Student: This site on the AprI/Inh family metalloprotease inhibitor from the Pseudomonas chlororaphis group poses a mixed problem. A binder must match strands rich in glutamines and charged side chains while covering a nonpolar loop of alanines and proline.

The target is: MTPHTLSCKTATWLLATLTIFYGALTMASSLRLADPSELVGHWQLQQAADPANGCTLDLLQNAALGDGAECLSKWIGEAAVGWFPEPDGIAITGREGSKVIFFSRQKDGLYEARLKSDGLIVLQRAAN

The starting nanobody is: QVQLVESGGGLVQAGGSLRLSCAASGATISDFLMTWFRQAPGKEREFVAAVLHDGSSTTYLPSVKGRFTISRDNAKNTVYLQMSSLKPEDTAVYYCGGIDLRVVTPGGLETYWGQGTQVTVSS

How do they meet?

Tutor: Binder Leu33, Phe37, Phe47 and Ile99 cover the target's Ala48, Ala49 and Pro51. Binder Asp31 and Lys65 form salt bridges with target Lys107 and Asp118, while CDR2 and CDR3 lie against the strands. All structures and outcomes here are computed predictions, and real binding may differ. Numbering runs sequentially along each chain, and residues are the binder's unless marked as the target's.

Student: Is there any binding penalty from Thr58Ala + Val104Pro?

Tutor: Yes, a predicted penalty. Position 58 keeps its backbone hydrogen bond to target Arg114, and Ser57 gains a bond to that arginine. Proline, however, loses valine's contact with target Gln44, which may explain the decline.

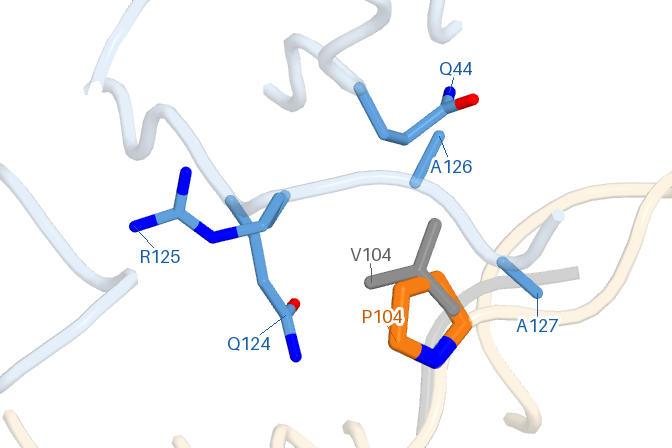
Val104Pro beside target Gln44, Gln124 and Ala126, with the old side chain gray, the new one orange and target residues blue. Only one of the repeated predictions is pictured each time, with dashes for its possible hydrogen bonds; the text counts only contacts that most of the models share.

Student: Determine whether binding rises after Asp31Ser + Ala50His + Ile99Lys + Thr105Asn.

Tutor: No, predicted binding falls sharply, and no reliable pose emerges. Serine cannot keep the salt bridge to target Lys107, and lysine brings charge where isoleucine rests on target Pro51. Either could be responsible.

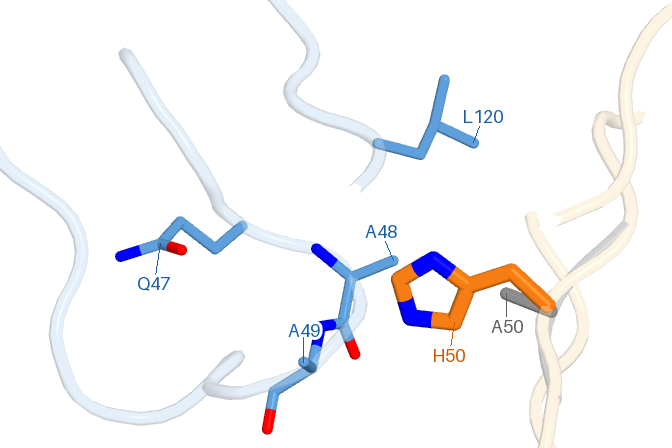
Ala50His, overlaid on the earlier pose, near target Ala48 and Ala49.

Student: True or false: Leu33Trp + Val104Ser would cost some binding.

Tutor: True, a large loss is expected, with no dependable placement. Tryptophan may be too bulky where Leu33 meets target Ala48, and serine offers less surface than valine to target Gln44, Gln124 and Ala126.

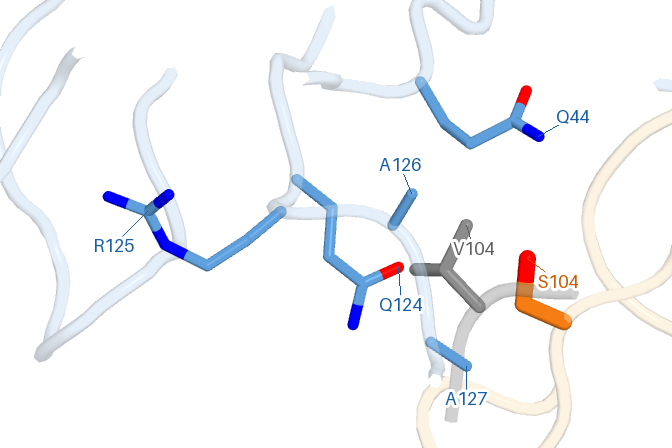
Val104Ser near target Gln44, Gln124 and Ala126.

Student: Rate Thr58Arg + Ile99Val as a modification.

Tutor: Neutral, most likely. Arginine keeps the bond to target Arg114, plausibly because it runs through the backbone, and the shorter valine still reaches target Pro51. The starting design remains the baseline.

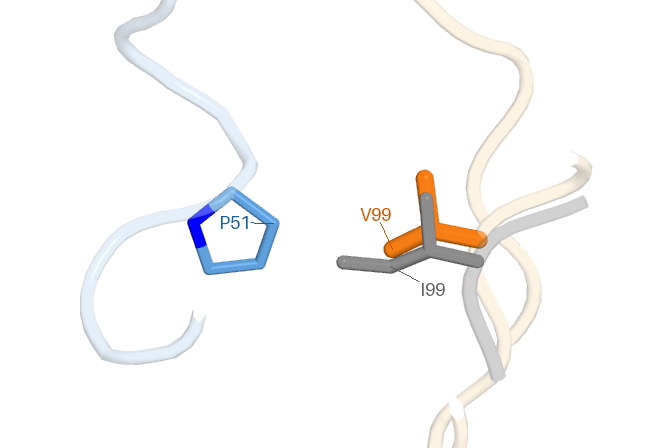
Ile99Val beside target Pro51.

Student: Predict the consequence of Asp54Asn + Arg102Ser for target engagement.

Tutor: Stronger engagement is predicted, and this becomes the baseline. The contacts don't explain why: before and after, position 54 has no stable partner and position 102 only grazes target Gln124. Both replacements remove a charge, but neither can be credited alone.

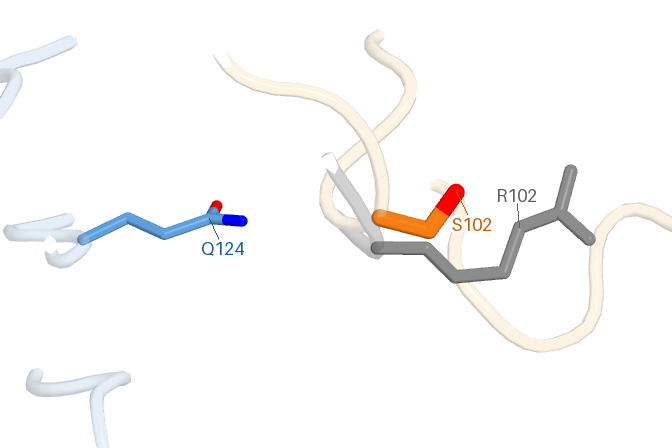
Arg102Ser near target Gln124.

Student: Would Ser30Asp + Ser102Arg + Val103Arg + Glu110Lys be preferred over that baseline?

Tutor: No, the baseline is expected to bind better. Positions 102 and 103 lose their faint contact with target Gln124. Three replacements also make CDR3 more positive, which may be unfavorable here.

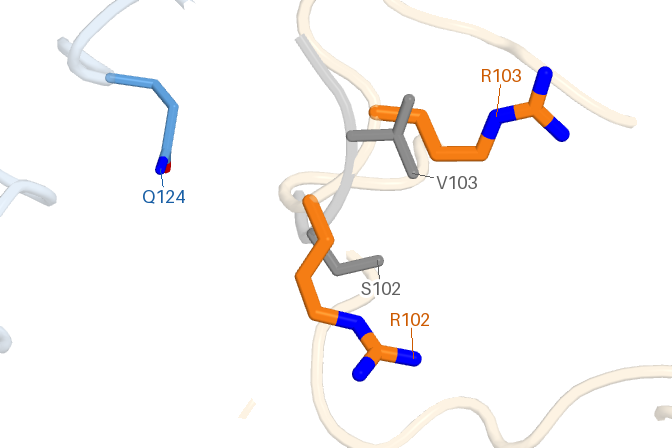
Ser102Arg + Val103Arg near target Gln124.

Student: Any penalty from Asp31Ser + Ser57Arg + Gly108Leu + Leu109Ile?

Tutor: Yes, a heavy predicted one, leaving the pose uncertain. In the baseline, Ser57 hydrogen-bonds to target Glu112, and arginine may be too long for that spot. The charge that pairs with target Lys107 also goes, and two residues beside target Gln44 change shape.

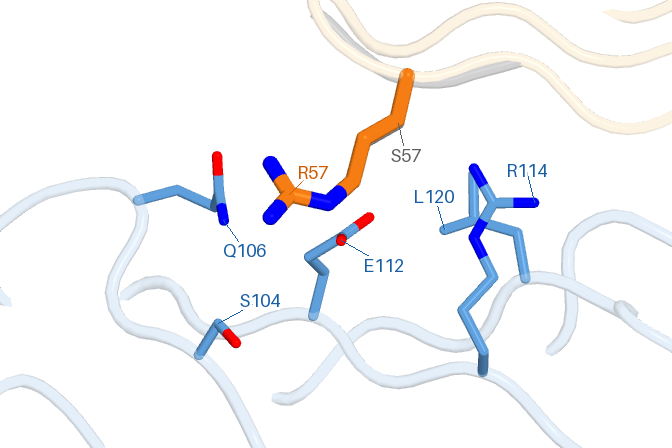
Ser57Arg, overlaid on the earlier pose, near target Glu112 and Arg114.

Student: Determine whether binding rises after Leu109Phe.

Tutor: No, modelled binding falls. This CDR3 leucine rests against target Gln44 and Gln46, and phenylalanine additionally reaches target Val122 and Gln124. Wider contact need not mean a better fit, and a rigid ring may sit poorly among these polar amides.

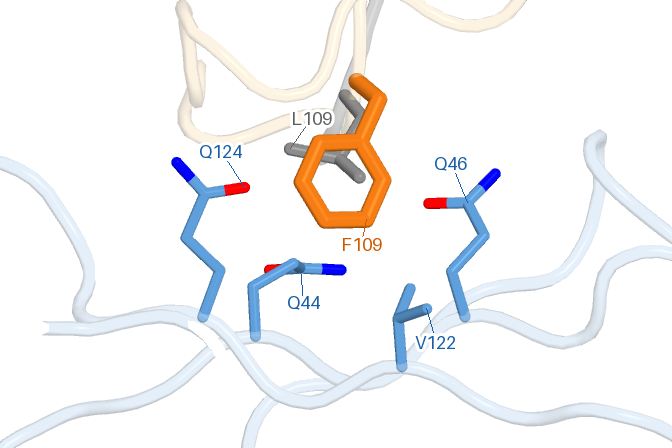
Leu109Phe among target Gln44, Gln46, Val122 and Gln124.

Student: True or false: Ser57Gly + Thr59Ile would give up some binding.

Tutor: True, the computed loss is large, with no convincing pose. Ser57 bonds to target Glu112, while Thr59 bonds to the backbone of target Asp118 and leans on target Leu120. This step removes both hydroxyls, probably loosening CDR2.

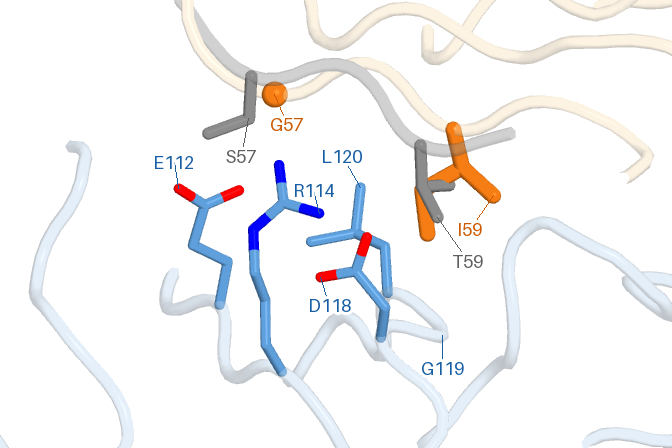
Ser57Gly + Thr59Ile near target Glu112, Asp118 and Leu120.

Student: How would you rate Val103Gln?

Tutor: Beneficial, by the prediction, so it joins the baseline. Valine only brushes target Gln124 and glutamine has no lasting contact, so the interface offers no clear reason. A polar residue may simply suit an exposed position.

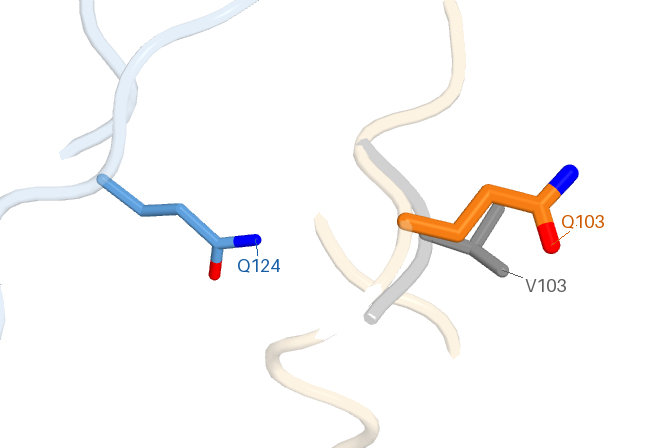
Val103Gln near target Gln124.

Student: Predict what Thr35Ile + His53Lys + Thr59Tyr + Leu101Phe does to engagement.

Tutor: Far weaker engagement is expected, without a trustworthy pose. Tyrosine probably cannot reproduce threonine's short reach to the backbone of target Asp118. Phenylalanine may also disturb position 101, where leucine touches target Leu110 and makes a backbone hydrogen bond to target Gln124.

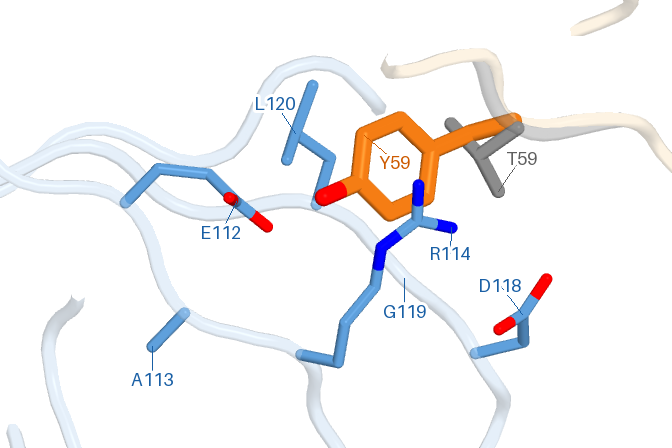
Thr59Tyr, overlaid on the earlier pose, near target Arg114, Asp118 and Leu120.

Student: Would Thr58Ile + Gln103Val + Thr105Pro + Leu109Gln be preferred over the baseline?

Tutor: Yes, it is predicted to bind better, and all four carry forward, including the return to Val103. Gln109 keeps leucine's contacts with target Gln44 and Gln46, and hydrogen-bonds to target Gln124 where leucine only rests against it. Ile58 retains the backbone bond, and Pro105 has no regular partner. Leu101 settles against target Gln124, while Ile99 eases away from target Pro51. Amide pairing is a plausible cause, but this step doesn't isolate it.

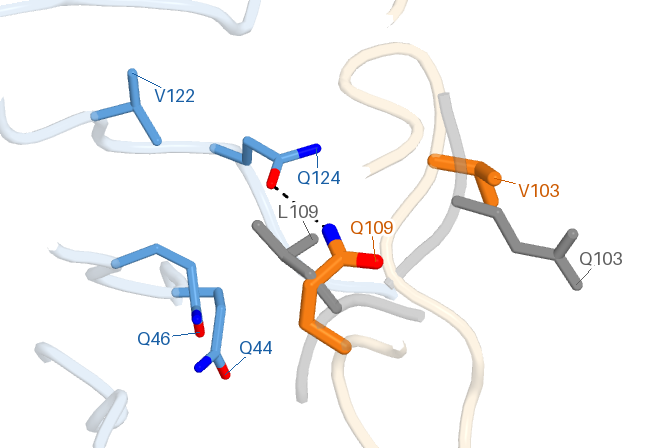
Leu109Gln + Gln103Val near target Gln44, Gln46 and Gln124.

Student: Does Thr35Ala + Ser57Ile + Ile99Tyr + Ser102Gln carry a binding penalty?

Tutor: Yes, a severe one in the prediction, with no settled pose. Isoleucine cannot make Ser57's hydrogen bond to target Glu112, and tyrosine may crowd the space where Ile99 skims target Gln46, Pro51 and Gln124.

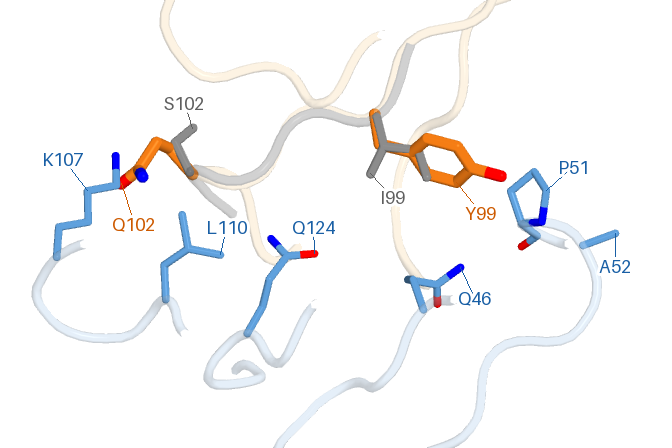
Ile99Tyr + Ser102Gln, overlaid on the earlier pose, near target Gln46, Pro51 and Gln124.

Student: Does binding rise after Ser30Asp alone?

Tutor: No, predicted binding stays about flat, and the baseline stands. Neither residue engages the target steadily. This suggests that the earlier loss involving Ser30Asp comes from the accompanying CDR3 replacements.

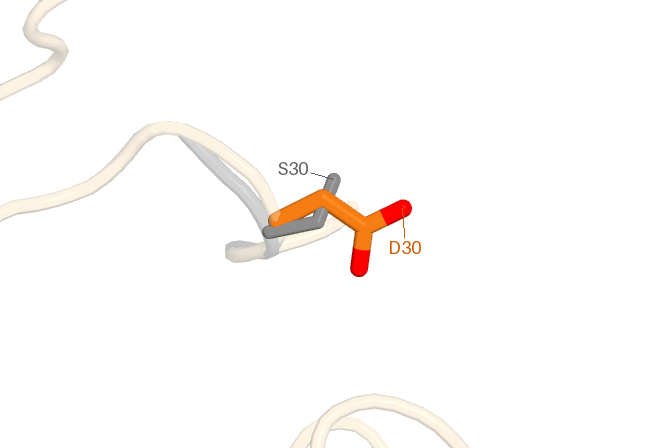
Ser30Asp, with no target residue close enough to draw.

Student: True or false: Asp100Tyr would cost some binding.

Tutor: False; modelled binding is roughly retained, though the replacement isn't adopted. Position 100 keeps its backbone bond to target Gln124. Leu101 loses its hold on that glutamine and Asp31 its salt bridge. In apparent compensation, Ser102 gains a backbone bond to the same glutamine, and Ile99 and Val103 settle on target Pro51 and Ala126, respectively.

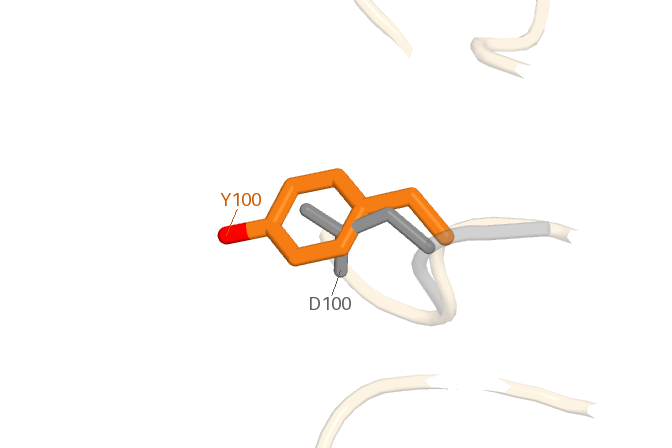
Asp100Tyr, with no target residue within drawing range.

Student: Rate Gln109Tyr as a modification.

Tutor: Very harmful, the model predicts. Tyrosine keeps glutamine's partners and even adds a hydrogen bond to the backbone of target Gln44. Ile99 regains target Pro51, but framework Trp113 loses it. Those contacts hardly explain so large a drop, although the phenylalanine result also suggests that rings fit badly here.

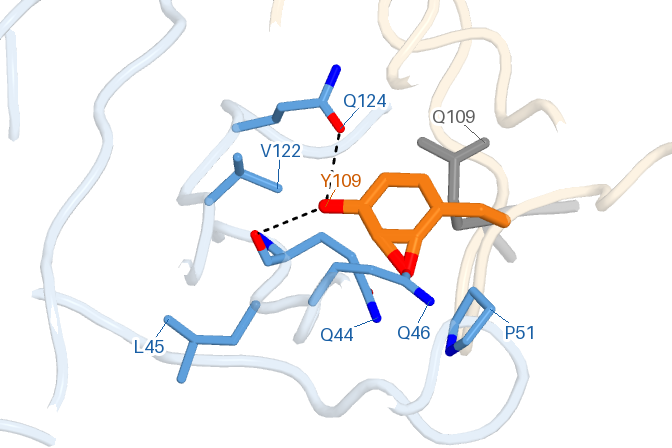
Gln109Tyr among target Gln44, Gln46, Pro51 and Gln124.

Student: Which design comes out best overall?

Tutor: The one carrying Asp54Asn + Thr58Ile + Arg102Ser + Thr105Pro + Leu109Gln. It is predicted to bind far better than the start, with a confidently modelled interface.

Its sequence is: QVQLVESGGGLVQAGGSLRLSCAASGATISDFLMTWFRQAPGKEREFVAAVLHNGSSITYLPSVKGRFTISRDNAKNTVYLQMSSLKPEDTAVYYCGGIDLSVVPPGGQETYWGQGTQVTVSS

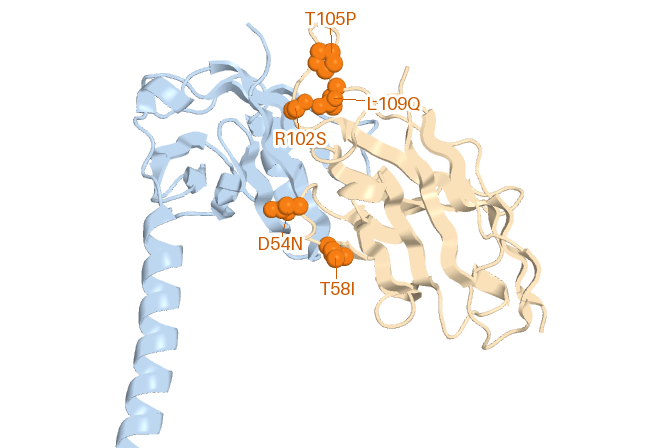
The final complex, with the target pale blue, the binder pale orange and side chains that differ from the start as orange spheres.

Student: So what does this target want from a binder?

Tutor: The predictions favor nonpolar cover for the target's Ala48, Ala49 and Pro51, supplied mainly by Leu33, Phe37, Phe47 and Trp113. Along the strands, they favor small hydroxyl side chains at 57 and 59, aliphatic ones at 101 and 104, and the complementary charges of Asp31 and Lys65. Those preferences rest on contacts and grouped replacements, so they are tentative.

Positions 58 and 100 bond through the backbone and tolerate different side chains. At 109, facing the target's glutamines, a flexible amide appears suitable. The predictions argue against aromatic rings there and, less certainly, against piling positive charge into CDR3 or stripping CDR2 of its hydrogen bonds.